Interviewer: The starting design is a 72-residue minibinder against a tail completion protein from an uncultured Caudovirales phage.

The target's sequence is: MSFNDATVIAGLAAHLSAATPPTGYALRAVHSYPPDNLPVVPACVIVPGDDTIGYGASNRQVVLTLNATIYIQPQADLGRKYADLMVWRTWLRDSLINGVTLDGTDAVAQASVVSTAIGNDTWADADYLTISATIEVASVEAINTSA

The binder starts as: SLKDMEMAADLANPLAEFALENKEKGVSYSENMRAARKFAEEFAQKNKDKHGMSDQEVKEFVEEMKGLLRPQ

Computed backbone of the complex, before any changes:
């Protein structure tokens, strides 16, 4: 009956991989966990974060935080690269605009984007521009309160 | 379970790659999710011994993954 974070991450990665990208743009990779390096870009990396847990009379409410970050190269024409990040920001928000229902055997979960942030990051000694989405996966799990 | 977590961790990147390749071929979201369900089921069957999973444990894992891979 427990909520499985690893299956949720796999499902989210599959969802982002299957979602129609912005016209003229394409992700070349989606990584469900941080890879050793980023051999191709644009690439999305999913990193799990914290959760919060609440209890009702016969259920458990879990909100898992995930970060999905798209990496692009910061090469020449930096203004255009920032414009590309704005396109990816909009896509990230829109890909989960009404939530994605994740309905497992023992739980129902919904994923939604609650914030986005532009930045930069170094990965295996290479620099990248980034757009990150903070994703909350909210689930309600039935629990057996009788023996 | 720990077995489910290990299976899902192994599945996650190959599944995402499969879905991405399908999208690049023009497969619709709904058909892609149906194909992803089959992929996950075949993956779990092929790798059940690696994670010490019984047939019932594989069945339960596959049903959870199907709930997470919904056609729309």
């Amino acid at each position: 009956m427990s909520f499985n974070d690893a299956t949720v991450i796999a499902g989210l990665a599959a969802h982002l991989s299957a979602a129609t990208p912005p016209t003229g743009y394409a992700l070349r990779a989606v990584h469900s966990y941080p890879p050793d390096n980023l051999p191709v870009v644009p690439a999305c990396v999913i990193v799990p974060g914290d959760d919060t847990i609440g209890y009702g009379a016969s259920n458990r409410q879990v909100v898992l935080t995930l970060n999905a970050t798209i990496y692009i190269q910061p090469q020449a024409d930096l203004g255009r690269k920032y414009a590309d990040l704005m396109v990816w920001r909009t896509w990230l928000r829109d890909s989960l605009i009404n939530g994605v229902t994740l309905d497992g055997t023992d739980a129902v979960a919904q994923a939604s984007v609650v914030s986005t942030a532009i930045g930069n990051d170094t990965w295996a000694d290479a620099d990248y521009l980034t757009i990150s989405a903070t994703i909350e996966v909210a689930s309600v799990e039935a629990i057996n309160t009788s023996a | 379970s720990l077995k489910d977590m290990e299976m899902a961790a192994d599945l996650a990147n190959p599944l995402a790659e499969f879905a991405l390749e399908n999208k690049e071929k023009g497969v619709s979201y709904s058909e892609n999710m149906r194909a992803a369900r089959k992929f996950a089921e075949e993956f779990a069957q092929k790798n059940k011994d690696k994670h010490g999973m019984s047939d019932q444990e594989v069945k339960e894992f596959v049903e959870e993954m199907k709930g997470l891979l919904r056609p729309q």

How does it sit?

Designer: The complexes are computer models, so both structures and binding outcomes are predictions, not measurements. The binder's first helix lies along the target helix running from Ala6 to Ala18 and reaches target Ser32 on a strand. Its second helix meets target His15 and Ala18, while its third helix and tail touch target Thr7, Leu102 and Asp103.

Interviewer: The first trial is N32A. Binder Asn32, in the second helix, rests against target Ala18. What happens?

Designer: It ranks lower than the parent, meaning the best design so far. Alanine still touches Ala18, but binder Lys23 trades its hydrogen bonds to the target's Ser17 and Ala19 backbone for one to Thr20. That rearrangement may be the cost.

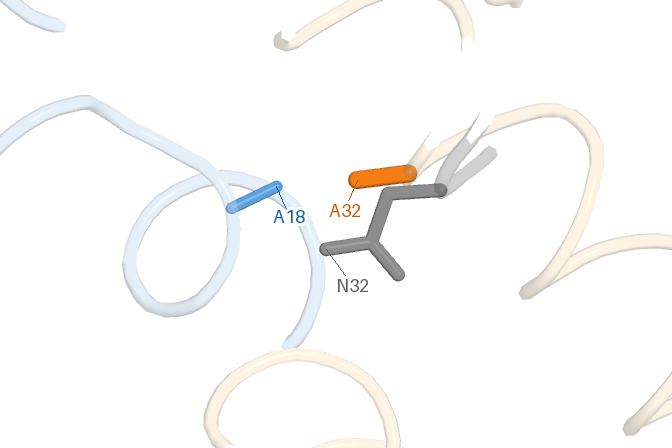
N32A beside target Ala18, with the old side chain gray, the new one orange and target residues blue. Throughout, dashed lines are the polar contacts of just the one model drawn; the discussion ignores those that don't recur across predictions.

Interviewer: What about L15Y, where the first helix's leucine lies against target Ala14?

Designer: That ranks far lower, and the model cannot place the binder reliably. Tyrosine may be too bulky where the helices meet, though there are no dependable contacts to confirm it.

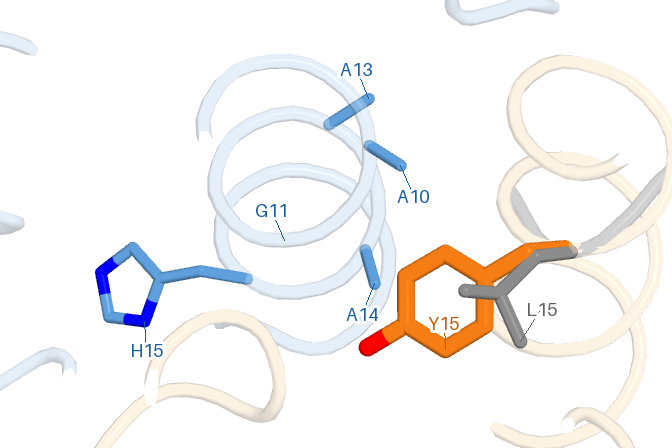
L15Y laid onto the parent's pose, near target Ala10, Gly11, Ala13, Ala14 and His15.

Interviewer: F61Y adds a hydroxyl to a third-helix ring that contacts target Thr7.

Designer: The variant ranks lower. Tyrosine only grazes Thr7, binder Glu64 loses its hydrogen bond to that residue, and binder Leu68 leaves target Val8. The hydroxyl probably disturbs how this helix settles.

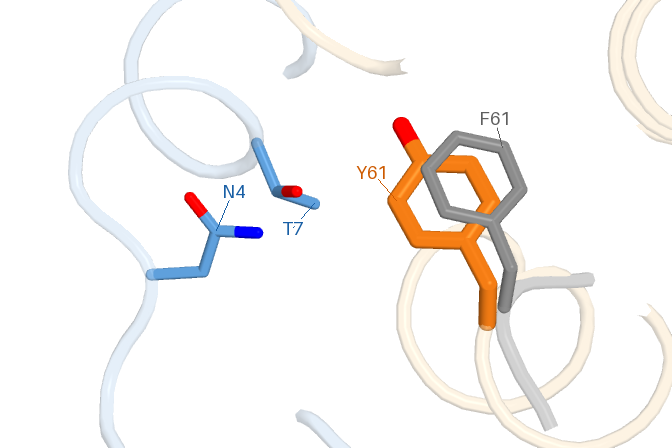
F61Y with target Asn4 and Thr7.

Interviewer: In the binder's tail, Arg70 forms a salt bridge with target Asp103. How does R70K fare?

Designer: It ranks higher and becomes the parent. Lysine lies against Asp103 without a salt bridge in this model. Binder Asn13 gains a hydrogen bond to target Ser32, binder Met33 reaches target His15, and binder Leu68 reaches target Val100. Perhaps the slimmer side chain lets the binder seat better while keeping a positive charge near the aspartate.

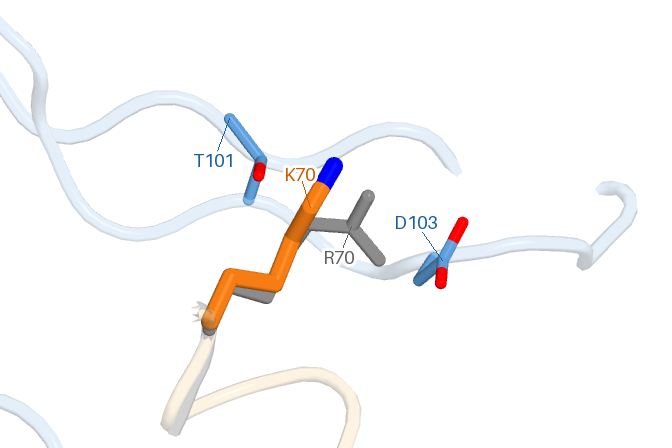
R70K with target Thr101 and Asp103.

Interviewer: Next is A19I. Binder Ala19, in the first helix, just brushes target Ala14, Ser17 and Ala18.

Designer: This one ranks lower. Isoleucine presses against those residues, but binder Leu15 loses target Ala14, and binder Ala16 loses target Ala13 and its backbone hydrogen bond to Ser17. The branched side chain seems to prop the helices apart.

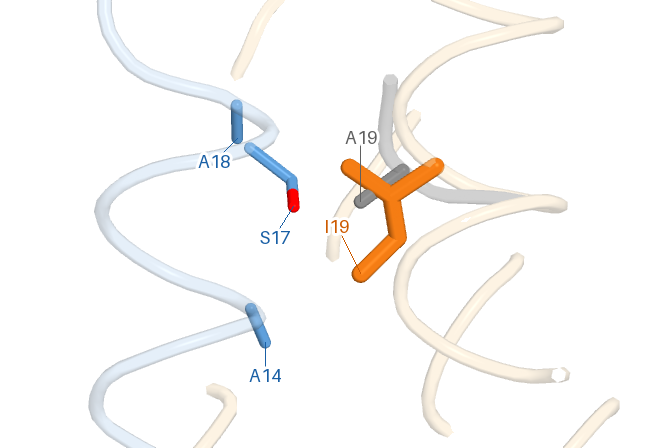
A19I with target Ala14, Ser17 and Ala18.

Interviewer: And A16G? Binder Ala16 touches target Ala13 and makes that backbone bond to Ser17.

Designer: Glycine ranks below the parent. The backbone bond survives, but the Ala13 contact goes, and binder Asn13 loses hydrogen bonds to target Ser32 and Tyr33. The methyl probably fills a small space, and glycine also tends to destabilize helices.

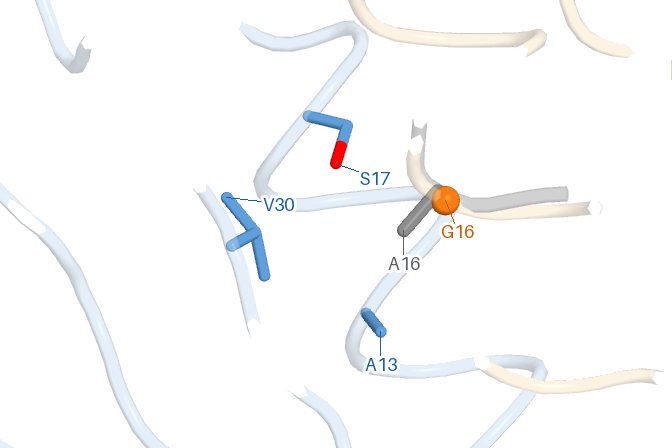
A16G with target Ala13, Ser17 and Val30.

Interviewer: L68V is at the end of the third helix. The leucine contacts target Thr7, Val8 and Val100, and its backbone hydrogen-bonds to target His15.

Designer: Valine ranks higher and is carried forward. It nestles against target Thr7, Gly11 and Leu102. Binder Gly67 regains a backbone-to-backbone hydrogen bond with target Asp103, and binder Tyr29 packs against target His15, although binder Phe61 leaves target Thr7. A shorter hydrophobic side chain plausibly lets this end draw closer.

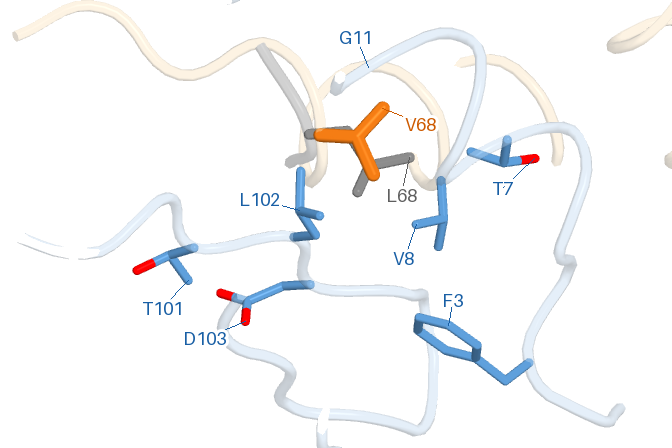
L68V with target Phe3, Thr7, Val8, Gly11, Thr101, Leu102 and Asp103.

Interviewer: What does L20F do? Binder Leu20, in the first helix, lies on target Ser17, Arg28 and Ala29.

Designer: It ranks lower. The ring sits on target Leu27 and Arg28 instead. Farther away, binder Glu64 loses target Gly104 and binder Lys70 loses target Thr101, so the ring may shift the whole binder a little.

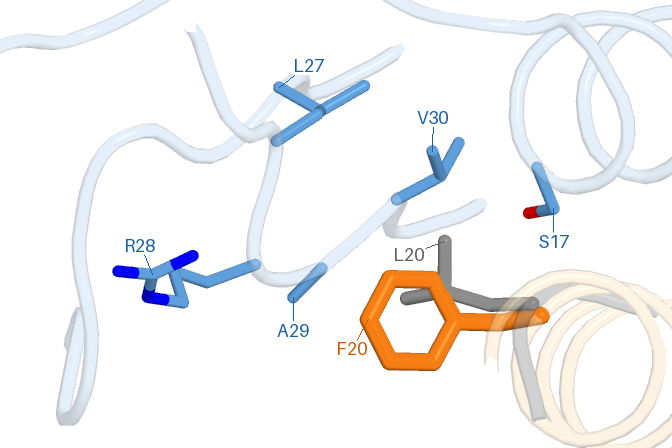
L20F with target Ser17, Leu27, Arg28, Ala29 and Val30.

Interviewer: V68Q replaces the binder valine that touches target Thr7, Gly11 and Leu102.

Designer: The design drops to a lower rank. Glutamine contacts target Thr7 and Val8, and binder Gly67 loses its backbone bond to target Asp103. Leucine also reached Val8 and also ranked below valine, which suggests that this spot prefers a short side chain.

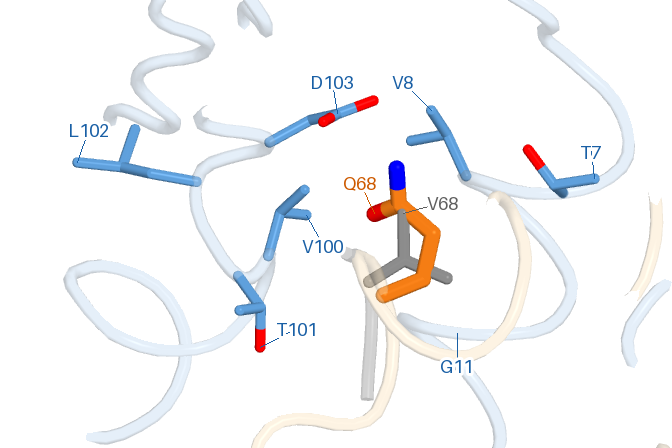
V68Q with target Thr7, Val8, Gly11, Val100, Thr101, Leu102 and Asp103.

Interviewer: Then comes A19I/L20F. Binder Ala19 skims target Ala14 and Ser17, while binder Leu20 rests on target Ser17, Arg28 and Ala29.

Designer: Together they rank far lower. Isoleucine meets target Ala14, Ser17 and Ala18, and phenylalanine meets target Ser17, Leu27 and Arg28. Binder Leu15 and Ala16 lose the same contacts as with A19I alone. Each replacement ranked lower separately, and their combined bulk likely crowds the helices.

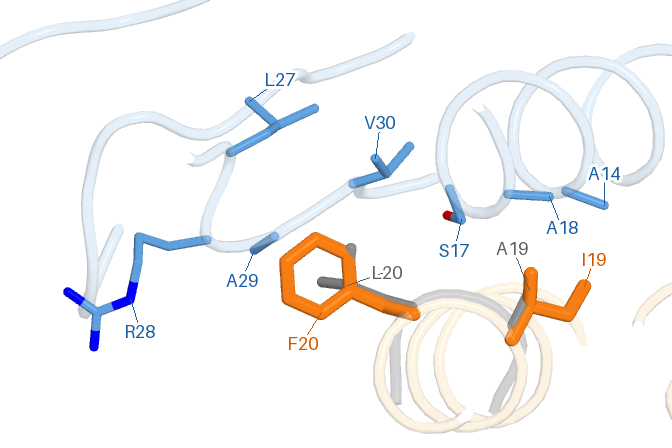
A19I/L20F with target Ala14, Ser17, Ala18, Leu27, Arg28, Ala29 and Val30.

Interviewer: What of F61R/L69A? Binder Phe61 now has no consistent target contact, and Leu69, in the tail, lightly touches target Gly11 and Ala14.

Designer: The pair ranks far lower, with no trustworthy binding arrangement. Both replacements remove large hydrophobic side chains that might support the binder's own fold, but neither can be singled out.

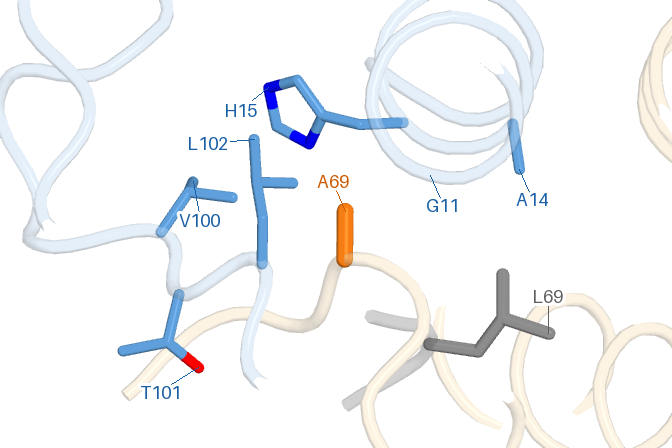
L69A with target Gly11, Ala14, His15, Val100, Thr101 and Leu102.

Interviewer: E64Q removes a charge from the third helix, where the glutamate touches target Thr7 and Gly104.

Designer: It ranks about level, and the parent stays. Glutamine only brushes target Asn4 and Thr7, and binder Lys70 loses contact with target Asp103. The negative charge appears to matter little here.

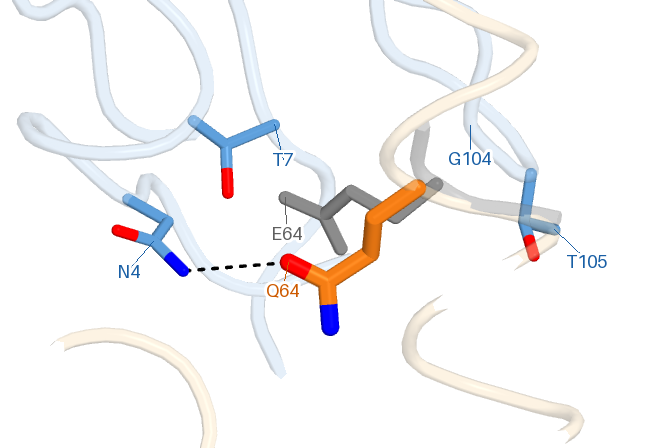
E64Q with target Asn4, Thr7, Gly104 and Thr105.

Interviewer: Binder Asn13, in the first helix, hydrogen-bonds to target Ser32, including its backbone. What about N13L?

Designer: Leucine ranks lower. It leans on target Tyr33, but its side chain cannot form hydrogen bonds. A greasy contact apparently does not make up for the polar pairing with the strand.

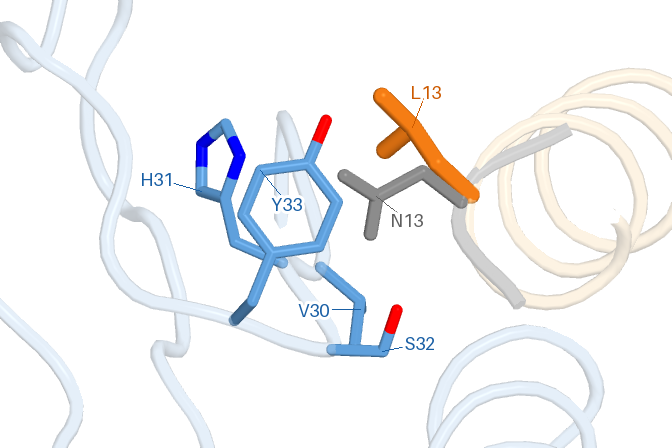
N13L with target Val30, His31, Ser32 and Tyr33.

Interviewer: L69V shortens the tail leucine that grazes target Gly11 and Ala14.

Designer: The result ranks far lower. Valine just brushes Gly11, and binder Lys70 loses target Asp103. Such small contact changes do not explain so large a drop, though leucine may help position the tail.

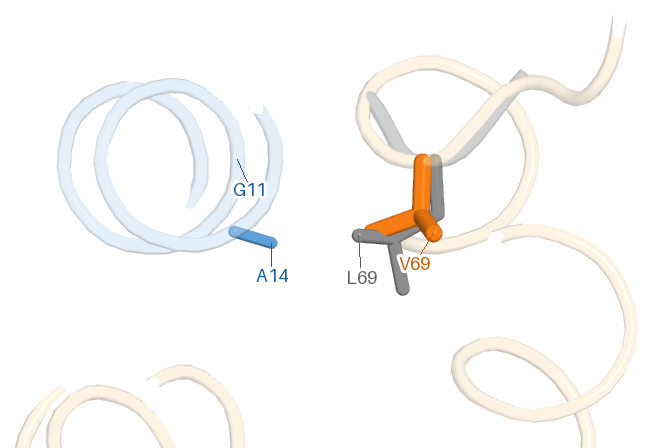
L69V with target Gly11 and Ala14.

Interviewer: How about A16H, at the binder alanine that touches target Ala13 and bonds through its backbone to Ser17?

Designer: Histidine ranks far lower, and the binder's placement becomes uncertain. Since glycine also ranked lower, the space probably suits a methyl group and has no room for a ring.

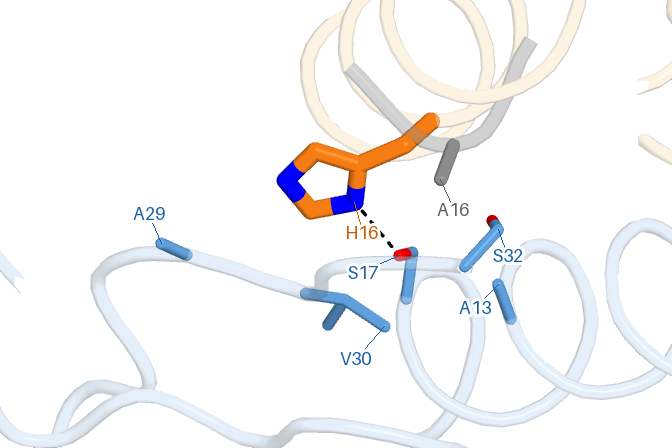
A16H with target Ala13, Ser17, Ala29, Val30 and Ser32.

Interviewer: A12S/L20F changes the first helix in two places. Binder Ala12 sits on target Ala10, and binder Leu20 on target Ser17, Arg28 and Ala29.

Designer: This combination ranks higher and is the new parent. Serine keeps the Ala10 contact and adds a hydrogen bond to target Ser32, which binder Asn13 now also packs against. Phenylalanine lies on target Leu27 and Arg28. L20F alone ranked lower on the same parent, so the serine's hydrogen bond is the likely source of the gain. Without A12S alone, it is unclear whether the ring helps in this pairing.

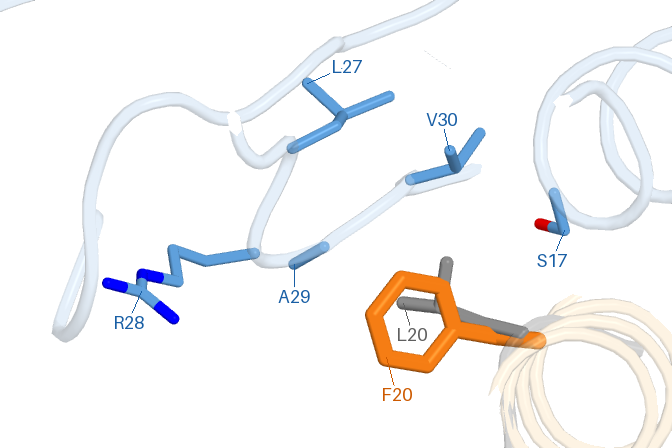
L20F with target Ser17, Leu27, Arg28, Ala29 and Val30.

Interviewer: On this parent, binder Leu69 still only skims target Gly11 and Ala14. What does L69V give here?

Designer: Again it ranks far lower. Valine grazes target Gly11 and His15, and binder Ala8 and Lys23 even gain contacts. The interface offers no clear explanation, but the repeated drop suggests leucine has a structural role.

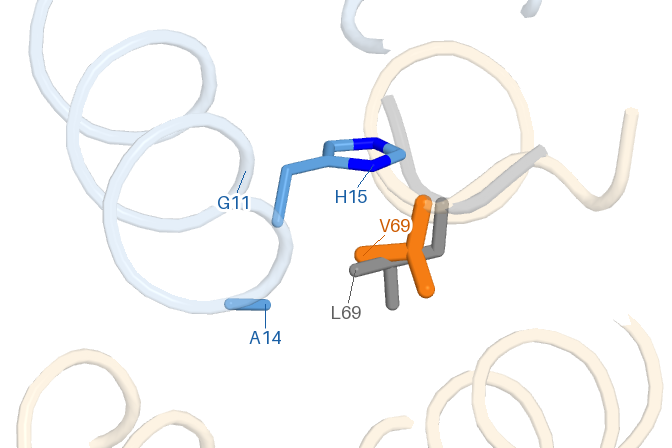
L69V with target Gly11, Ala14 and His15.

Interviewer: E60W puts tryptophan in the third helix, where the glutamate has no lasting contact with the target.

Designer: It falls far lower in rank. Tryptophan reaches target Met1, while binder Asn13 stops packing against target Ser32. A contact with a probably mobile chain end may be worth little, but the contacts leave the size of the drop unexplained.

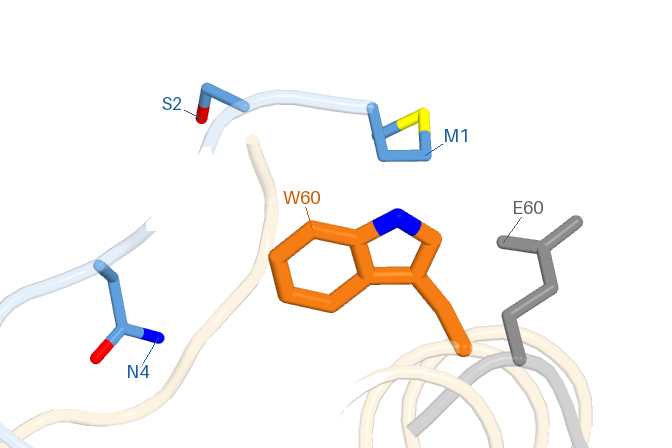
E60W with target Met1, Ser2 and Asn4.

Interviewer: And N13D? Binder Asn13 rests against target Ser32 and hydrogen-bonds to its backbone.

Designer: Aspartate ranks far lower, even though it forms hydrogen bonds with Ser32, backbone included. Partly burying a charge may cost more than those bonds repay. Taken with the leucine result, this points to a polar but neutral side chain.

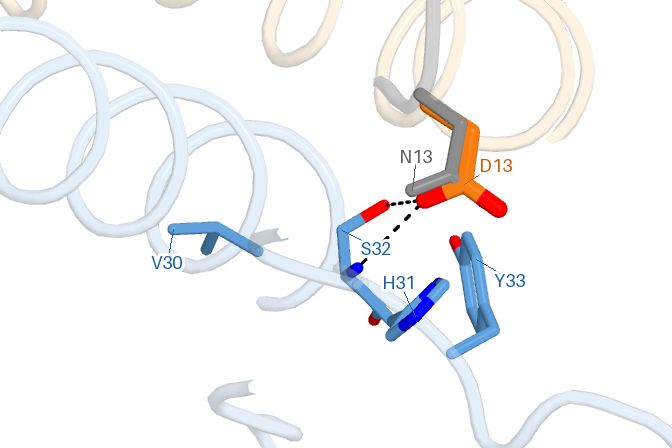
N13D with target Val30, His31, Ser32 and Tyr33.

Interviewer: Which design comes out best overall?

Designer: The one carrying A12S/L20F/L68V/R70K. It ranks far higher than the start, and its predicted interface is confident. In this model, binder Lys70 does form a salt bridge with target Asp103, and it also touches target Thr101.

Its sequence is: SLKDMEMAADLSNPLAEFAFENKEKGVSYSENMRAARKFAEEFAQKNKDKHGMSDQEVKEFVEEMKGVLKPQ

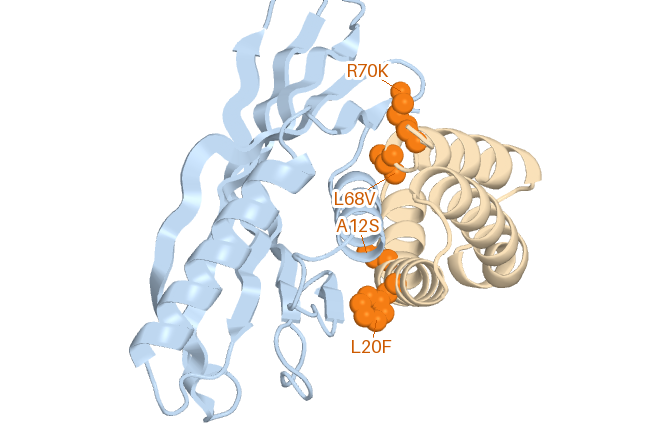
The whole final complex, with the target pale blue, the binder pale orange and side chains that differ from the start as orange spheres.

Interviewer: So what does this target want from a binder?

Designer: The predictions favor a close fit against the target's alanine-rich helix, with polar anchors on either side. Along that helix, they favor leucine at binder position 15 and alanine at 16 and 19, with binder Tyr29 meeting target His15 and Ala18. At target Ser32, they favor neutral hydrogen-bonding partners: asparagine at binder position 13 and probably serine at 12. Phenylalanine at binder position 20 is supported only alongside that serine.

At the other anchor, compact, hydrophobic Val68 of the binder fits among target Thr7, Gly11 and Leu102, while binder Gly67's backbone and Lys70 engage target Asp103. Binder Leu69 is worth keeping despite its light contact, and position 64 accepts glutamate or glutamine.

The predictions disfavor added bulk at binder positions 15, 16, 19 and 60, glycine at 16, alanine at 32, tyrosine at 61, longer side chains at 68, and leucine or aspartate at 13. A new contact often fails to raise the rank when neighboring residues lose theirs.